The binder covers a mostly helical patch on the carrier domain of nonribosomal peptide synthetase 9 from Aspergillus fumigatus. The patch has a nonpolar center and charged edges, and the binder is an 87-residue minibinder.

Target sequence: APSNRVEQDLQRVWEQILGILLDSVGVEDSFFHLGGDSIIAMQVVAEARSRGLDHSVQDINQLKTIKAIANKIGDVQ

Starting binder: SEEEEIERLKARAEELLRELELYGVPEYAYYMLEVFLEYFEEVVRAREEDPGYEEEFRRVRRLLEEQIRQVEREIERARRRREREAQ

Predicted starting complex, target first:
Amino acid sequence: APSNRVEQDLQRVWEQILGILLDSVGVEDSFFHLGGDSIIAMQVVAEARSRGLDHSVQDINQLKTIKAIANKIGDVQ
Amino acid sequence: SEEEEIERLKARAEELLRELELYGVPEYAYYMLEVFLEYFEEVVRAREEDPGYEEEFRRVRRLLEEQIRQVEREIERARRRREREAQ
């Protein structure tokens, strides 16, 4: 379950873009195991930016999970 | 050449990002083009060091070209709407 606002917002973005039911994406689930690819990653990053969450496709490639990405966003902000 | 094609795509995407702001097209279209361009540039750089990126480069180039065409259509639609409203 998400433990902070950034994790919650990323969960909503991933569920929206991947077409997954609400509250079904775990914060330690791998983006790619959930069916993500580079097209979907670009869509996720764009949607996240519209919500004020700035990261990159490379961040998804390297960090893979909501928890890791959220930690990076929190450290950089 | 391929290098010229890469630079042309970058320049066109950058021009369209400026035009999107002018026509008040939805924020999502702006961020989509911005992110596609950023990732394209990253893959271009990665390919210089790793030939394993050749297929990803071709895929992302094609996607950027398609996104550019989509944005061009949206801007043209918005431009025609403004012309009708100005009459």

Target Ile39, Met42, Val45, Ala46 and Val57 provide the nonpolar surface, with Asp37 and Ser38 toward one end and Glu47, Arg49 and Ser50 toward the other. The binder meets them with its second and third helices. All structures and binding effects here are computed predictions, with no experimental measurement behind them.

Each trial is compared with the incumbent, the best design so far. Replaced residues always belong to the binder.

## Trial 1: Y28R/V35M

In the binder's second helix, Tyr28 rests against target Ala46 and Glu47, while Val35 sits among target Met42, Val45, Ala46 and Arg49. The pair of replacements is expected to reduce affinity sharply. The variant cannot be placed reliably on the target. Methionine may be too long for the space that valine fills, though either replacement could be responsible.

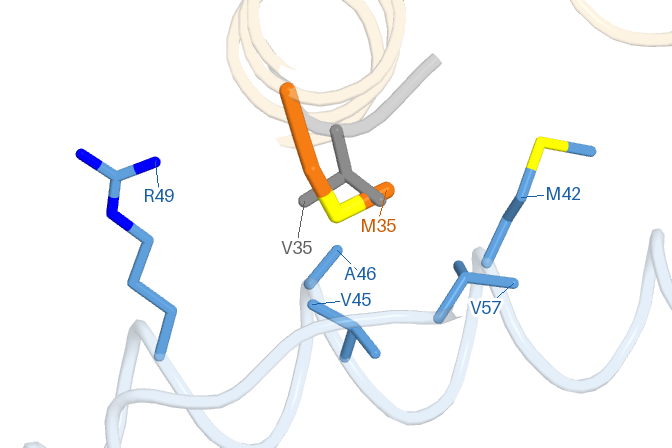
V35M with target Met42, Val45, Ala46, Arg49 and Val57; close-ups show old side chains gray, new ones orange and target residues blue. In every panel, a dashed line is a polar contact in that particular model; some don't hold up in repeat predictions, and the text doesn't count them.

## Trial 2: Y31N/M32R/E55A

Second-helix Tyr31 covers target Ala46, Arg49 and Ser50, and Met32 meets target Gln43 and Ala46. Glu55, in the third helix, has no lasting partner. The result is a predicted loss. Asn31 only hydrogen-bonds to target Ser50, and Arg32 keeps only Ala46. The new bond probably does not repay the lost packing.

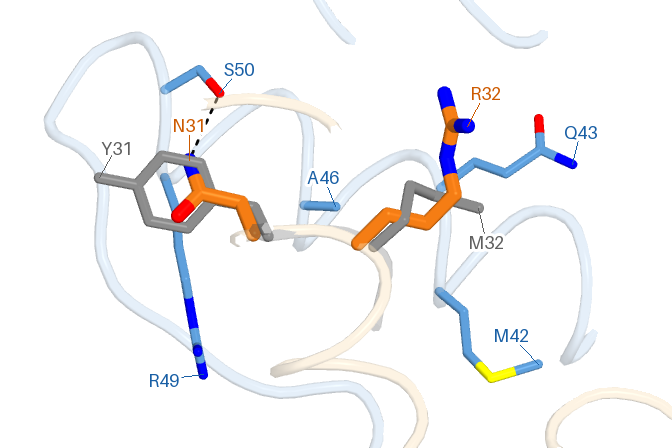
Y31N and M32R beside target Met42, Gln43, Ala46, Arg49 and Ser50.

## Trial 3: Y31F/E56S

Tyr31, over target Ala46, Arg49 and Ser50, loses its hydroxyl, while third-helix Glu56, hydrogen-bonded to target Ser38, is shortened. This is predicted to impair binding. Phe31 keeps the ring's contacts, but Ser56 no longer holds Ser38. Binder Arg59 also loses its bond to that serine, and binder Tyr39 gains one. The rearranged hydrogen bonding is a plausible cause.

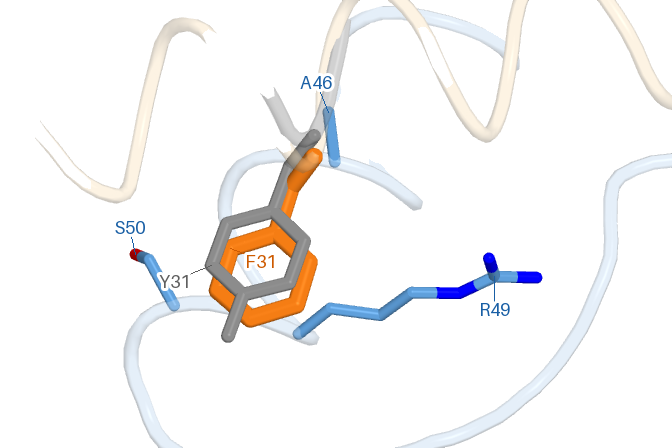
Y31F with target Ala46, Arg49 and Ser50.

## Trial 4: Y31D/M32A/R59K

Tyr31 and Met32 both touch target Ala46. Third-helix Arg59 forms a salt bridge with target Asp37, hydrogen-bonds to Ser38 and leans on Ile39. A large predicted loss follows. Asp31 retains only target Arg49, Ala32 hardly reaches Ala46, and Lys59 holds nothing steadily despite its charge. Binder Leu63 picks up target Met42, apparently too little to offset losses on both helices.

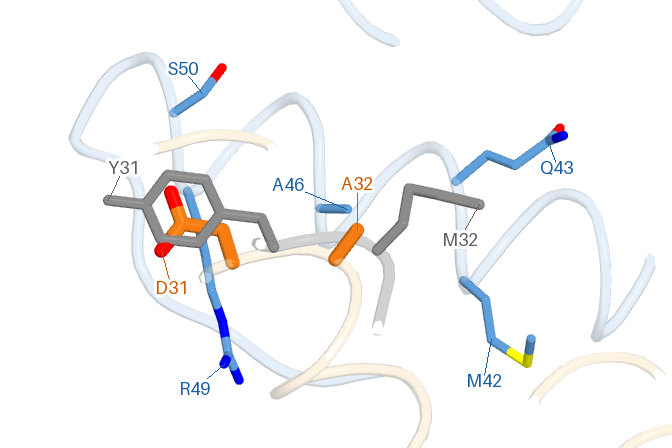
Y31D and M32A near target Met42, Gln43, Ala46, Arg49 and Ser50.

## Trial 5: Y31P/E34S/E56R

Tyr31 lies against target Arg49, with which second-helix Glu34 forms a salt bridge; Glu56 bonds to target Ser38. These replacements are predicted to destabilize the complex severely, and no dependable binding arrangement emerges. Proline lacks the backbone NH needed within a helix, and two acidic partners disappear at once, so several causes are possible.

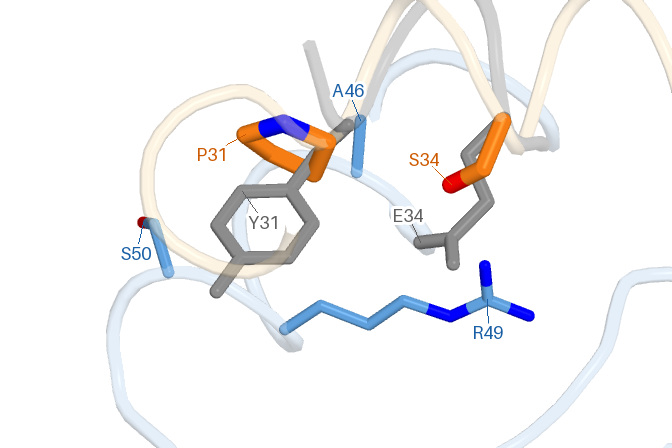
Y31P and E34S with target Ala46, Arg49 and Ser50.

## Trial 6: Y28Q/V35I/Y39N

Tyr28 touches target Ala46 and Glu47, Val35 occupies the center of the patch, and second-helix Tyr39 lies across target Ser38, Met42 and Val57. The combination is expected to hurt badly. The binder's position becomes uncertain. Trading two rings for amides likely removes much nonpolar contact, and isoleucine may crowd the center.

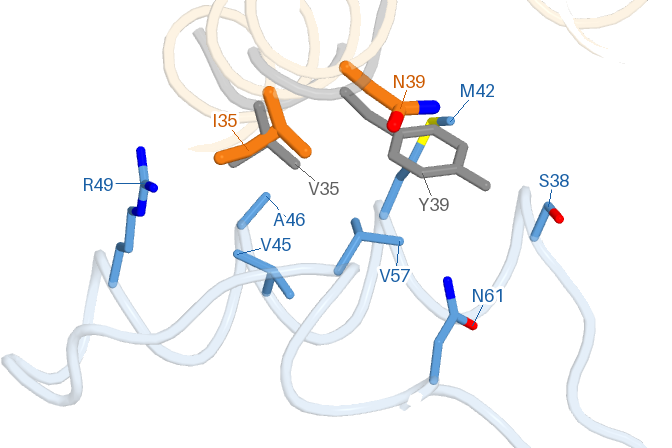
V35I and Y39N among target Ser38, Met42, Val45, Ala46, Arg49, Val57 and Asn61.

## Trial 7: M32K/F36A/E38D

Along the second helix, Met32 touches target Gln43 and Ala46, Phe36 touches target Met42, and Glu38 pairs with target Arg49. The trial is expected to reduce affinity. Lys32 and Ala36 only graze Ala46 and Met42, respectively, although binder Leu63 now reaches that methionine. Asp38 keeps the salt bridge. Thinner packing or a shorter acid could be at fault.

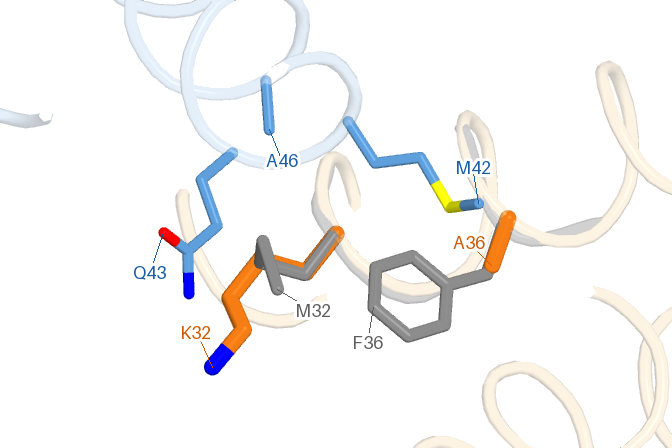
M32K and F36A beside target Met42, Gln43 and Ala46.

## Trial 8: F36I/E38R/Y39D

Phe36 and Tyr39 share target Met42, and Glu38 neutralizes target Arg49. Replacing them is predicted to impair binding greatly. With no trustworthy placement, the reasons are chemical guesses: Arg38 would face a like charge, and Asp39 would bring a carboxylate to nonpolar surface.

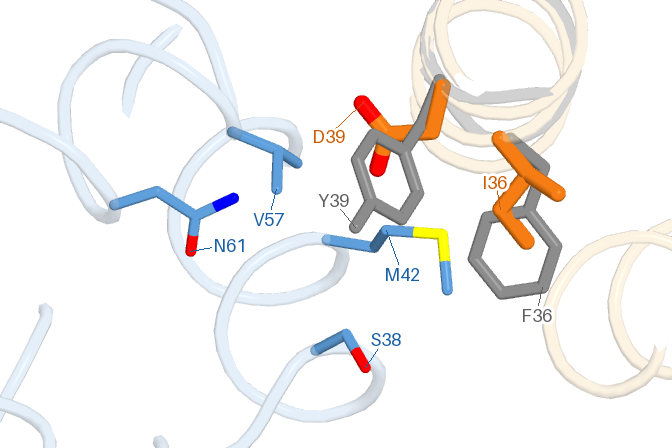
Y39D and F36I, laid onto the incumbent's pose, with target Ser38, Met42, Val57 and Asn61.

## Trial 9: Y31W/Y39F

Tyr31 covers target Ala46, Arg49 and Ser50, and Tyr39 covers target Ser38, Met42 and Val57. Both positions stay aromatic. The predicted loss is large. Trp31 keeps the same partners, but Phe39 lets go of Ser38. Binder Tyr28 also leaves target Ala46 and Glu47, and binder Arg59 loses its hydrogen bond. The bulkier tryptophan may shift the helix, or the hydroxyl at 39 may matter.

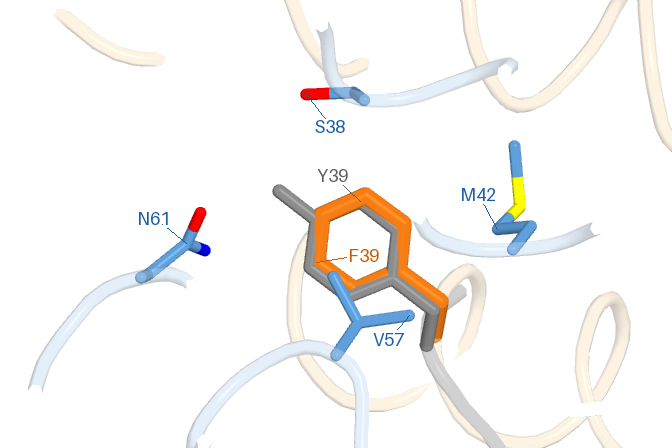
Y39F with target Ser38, Met42, Val57 and Asn61.

## Trial 10: Y31D/E34Y/F36N

Tyr31 and Glu34 both engage target Arg49, while Phe36 rests on target Met42. Together the replacements are expected to hurt considerably, leaving the binding geometry unresolved. Aspartate at 31 seems unable to make up for the acid removed at 34, and both aspartate and asparagine are poor helix formers.

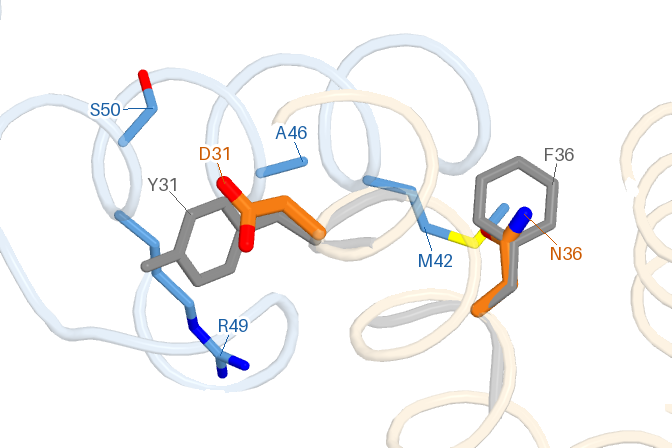
Y31D and F36N, laid onto the incumbent's pose, near target Met42, Ala46, Arg49 and Ser50.

## Trial 11: F36L/Y39I/R59M

Phe36 and Tyr39 contact target Met42, and Arg59 holds target Asp37, Ser38 and Ile39. This set is predicted to destabilize the complex strongly. It has no convincing bound arrangement. Nonpolar character alone appears insufficient: isoleucine lacks tyrosine's reach, and methionine cannot form a salt bridge.

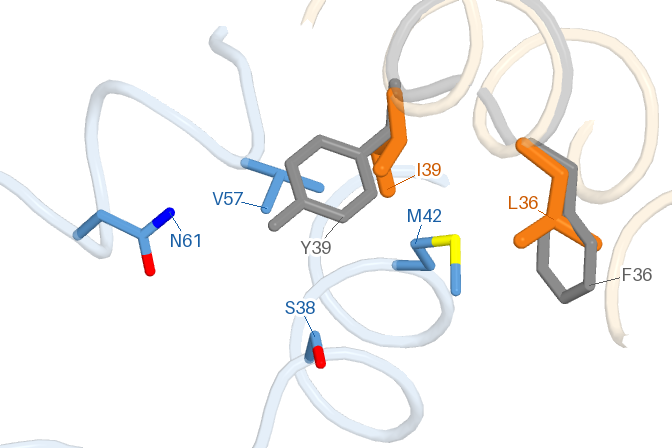
Y39I and F36L, laid onto the incumbent's pose, with target Ser38, Met42, Val57 and Asn61.

## Trial 12: E34R/E38L/Y39R

Glu34 and Glu38, a helical turn apart, both pair with target Arg49; Tyr39 lies on target Ser38, Met42 and Val57. Affinity is expected to fall steeply, and the binder finds no clear position. Target Arg49 would lose its acidic partners and gain a positive neighbor, a likely penalty on top of losing the ring.

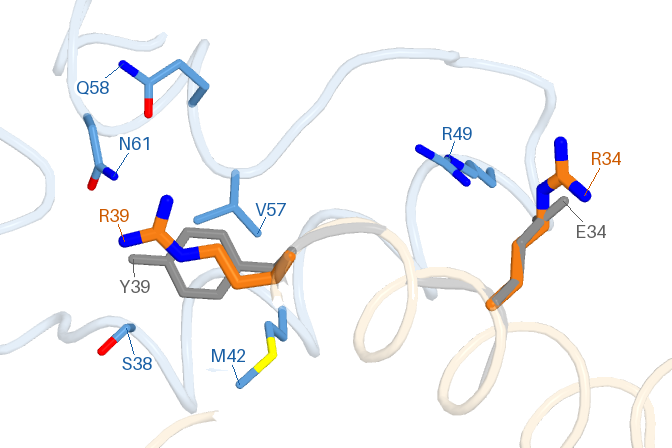
Y39R and E34R, laid onto the incumbent's pose, with target Ser38, Met42, Arg49, Val57, Gln58 and Asn61.

## Trial 13: M32L/E34W/V35E

Met32 touches target Gln43 and Ala46, Glu34 pairs with target Arg49, and Val35 fills the nonpolar center. The outcome is a major predicted loss. The modelled placement is unreliable, but burying a glutamate at 35 would be costly, and tryptophan cannot supply the charge removed at 34.

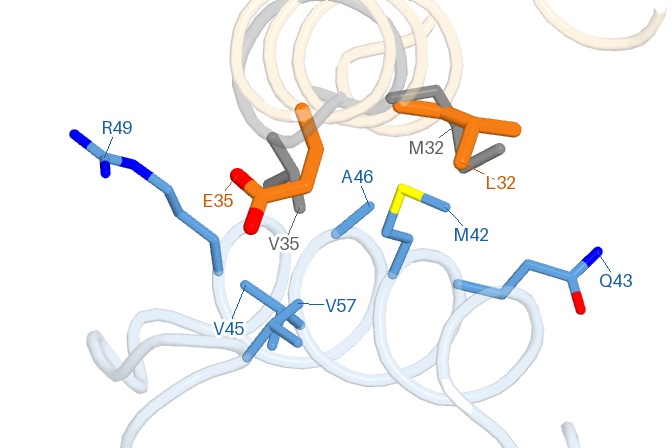
V35E and M32L among target Met42, Gln43, Val45, Ala46, Arg49 and Val57.

## Trial 14: Y28R/M32R/L63Y

Tyr28 rests against target Ala46 and Glu47, Met32 against target Gln43 and Ala46, and third-helix Leu63 against target Ile39. The replacements are predicted to improve binding, and this variant becomes the incumbent. Arg28 forms a salt bridge with Glu47, Arg32 keeps Ala46, and Tyr63 stays on Ile39, although binder Arg59 loses its hydrogen bond.

The new charge pair and the broader side chain at 63 may both contribute. Y28R also appeared in trial 1, which casts suspicion on V35M there.

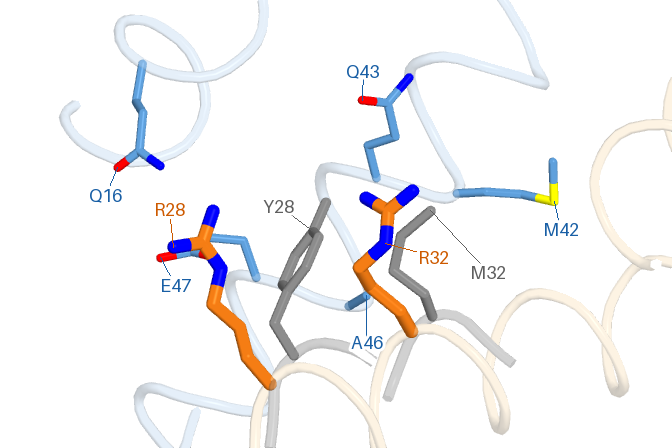
Y28R and M32R with target Gln16, Met42, Gln43, Ala46 and Glu47.

## Trial 15: E38D/Y39F

In the new incumbent, Glu38 still pairs with target Arg49, and Tyr39 touches target Ser38, Met42 and Val57. These conservative replacements are expected to reduce affinity greatly. Asp38 and Phe39 keep all those partners, so the contacts do not explain the result. Y39F also accompanied a large predicted loss in trial 9, hinting at a role for the hydroxyl.

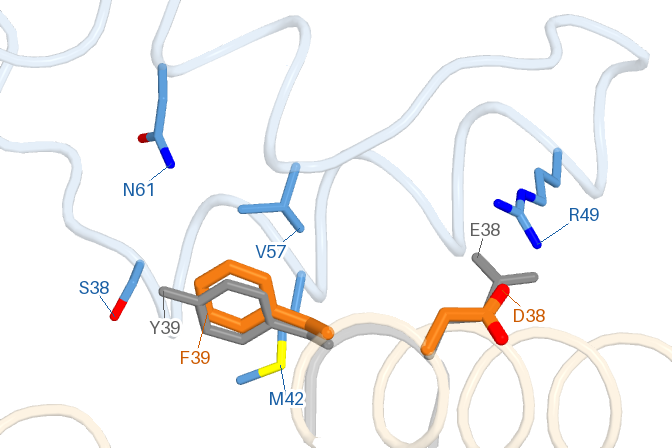
Y39F and E38D beside target Ser38, Met42, Arg49, Val57 and Asn61.

## Trial 16: E27I/Y31T/E42D

Second-helix Glu27 and Glu42 only brush target Ser50 and Gln58, respectively, while Tyr31 covers target Ala46, Arg49 and Ser50. The trial yields a predicted gain, and all three replacements are carried forward.

Thr31 keeps tyrosine's partners and adds a hydrogen bond to the backbone of target Ala46. Ile27 still only brushes Ser50, Asp42 has no steady contact, and binder Arg28 now lies near the like-charged target Arg51. Threonine may suit this spot by combining packing with a short-range hydrogen bond, something the earlier replacements at 31 did not show, but it is not tested alone.

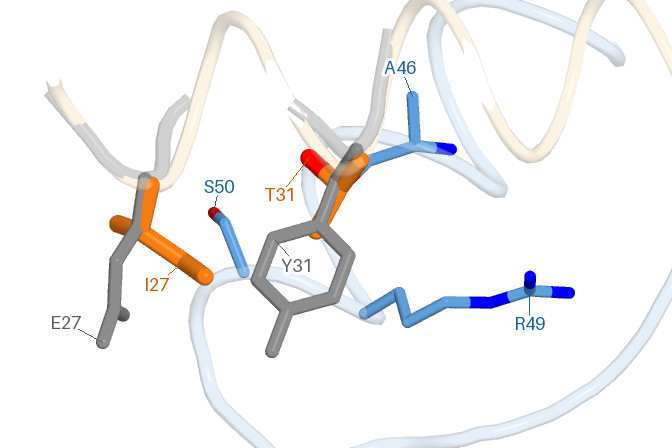
Y31T and E27I with target Ala46, Arg49 and Ser50.

## Trial 17: P26E/V71A

Neither Pro26, in a loop, nor Val71, in the third helix, maintains contact with the target. Predicted binding is essentially unchanged, so the incumbent stays. The new residues also lack steady contacts. Binder Arg32 loses target Ala46, and binder Arg59 loses its salt bridge with target Asp37, suggesting that neither interaction is indispensable here.

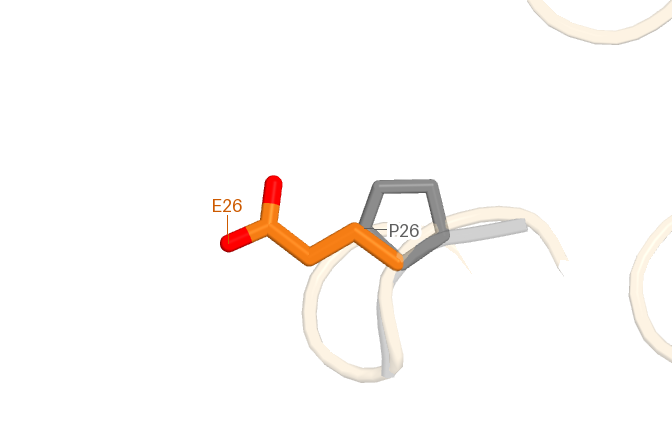
P26E, with no target residue close enough to be drawn.

## Trial 18: F36A/E76A

Phe36 touches target Met42, whereas third-helix Glu76 has no regular partner. The pair is expected to enhance affinity and joins the incumbent. Ala36 scarcely reaches Met42, but binder Val60 now contacts it; binder Arg59 leaves target Ile39. Removing the ring may let the third helix settle against the methionine. Ala76, still without a partner, could help by favoring helix. F36A was also part of a predicted loss in trial 7, so its value may depend on context.

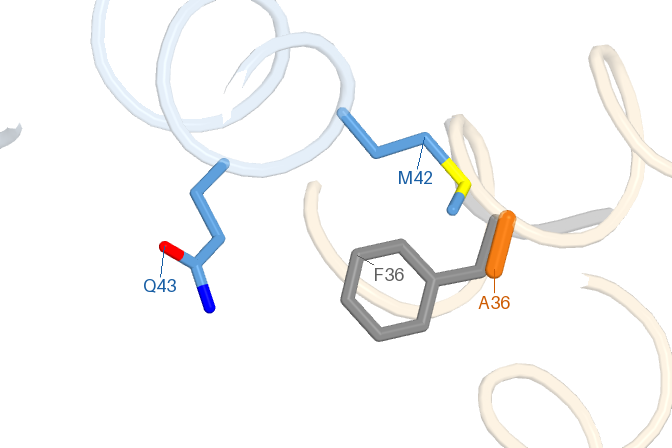
F36A beside target Met42 and Gln43.

## Trial 19: R28E/E38D/D42P

Arg28 pairs with target Glu47 near Arg51, Glu38 pairs with target Arg49, and Asp42 now lightly touches target Gln58. The replacements are predicted to destabilize the complex. Glu28 has no steady partner, while Asp38 and Pro42 keep the old contacts. Binder Ile27 and Thr31 lose target Ser50, and Thr31 loses its backbone hydrogen bond. Charge reversal opposite Glu47 probably loosens this end, though proline may also disturb the helix.

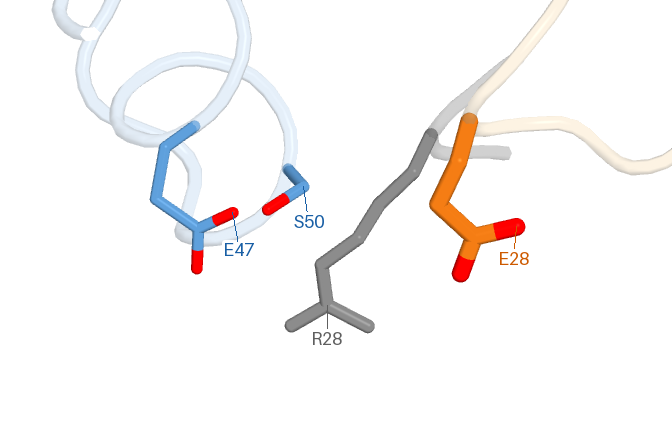
R28E with target Glu47 and Ser50.

## What this target asks of a binder

The best design overall comes from trial 18 and carries E27I/Y28R/Y31T/M32R/F36A/E42D/L63Y/E76A. It is predicted to bind far better than the start, with a confidently modelled interface.

Final binder: SEEEEIERLKARAEELLRELELYGVPIRAYTRLEVALEYFEDVVRAREEDPGYEEEFRRVRRYLEEQIRQVEREIARARRRREREAQ

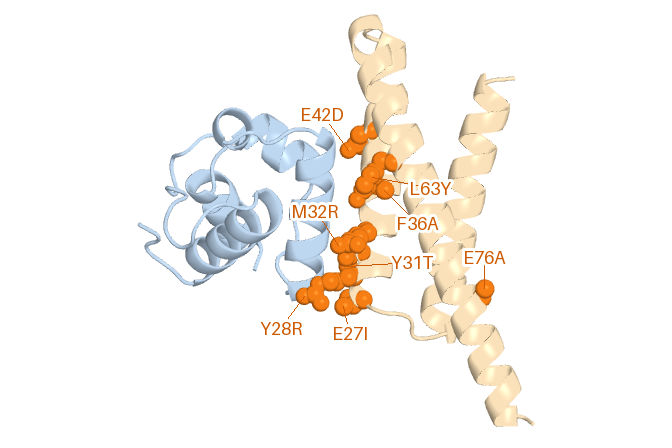
The whole final complex, with the target pale blue, the binder pale orange and side chains that differ from the start as orange spheres.

At the center, the predictions favor a compact nonpolar valine at binder position 35, against target Met42, Val45, Ala46 and Arg49, and tyrosine at 39, over target Met42 and Val57. Every variant altering either position suffers a large predicted loss. Binder Val60 and Tyr63 add cover for target Met42, with Tyr63 also on Ile39, in a design where position 36 is small.

Around this center, the predictions favor complementary polar groups. Binder Glu34 and Glu38 pair with target Arg49, binder Arg28 with target Glu47, and binder Glu56 and Arg59 with target Ser38 and Asp37, respectively. Threonine at binder position 31 offers both packing and a bond to the target backbone, flanked by Ile27 on target Ser50 and Arg32 on target Ala46.

The predictions argue against added bulk or charge at binder position 35, any of the tested substitutes for Tyr39, removing or shortening the acids facing target Arg49, an acid opposite target Glu47, and proline in the binding helix. Because every trial combines replacements, each single-position preference remains an inference.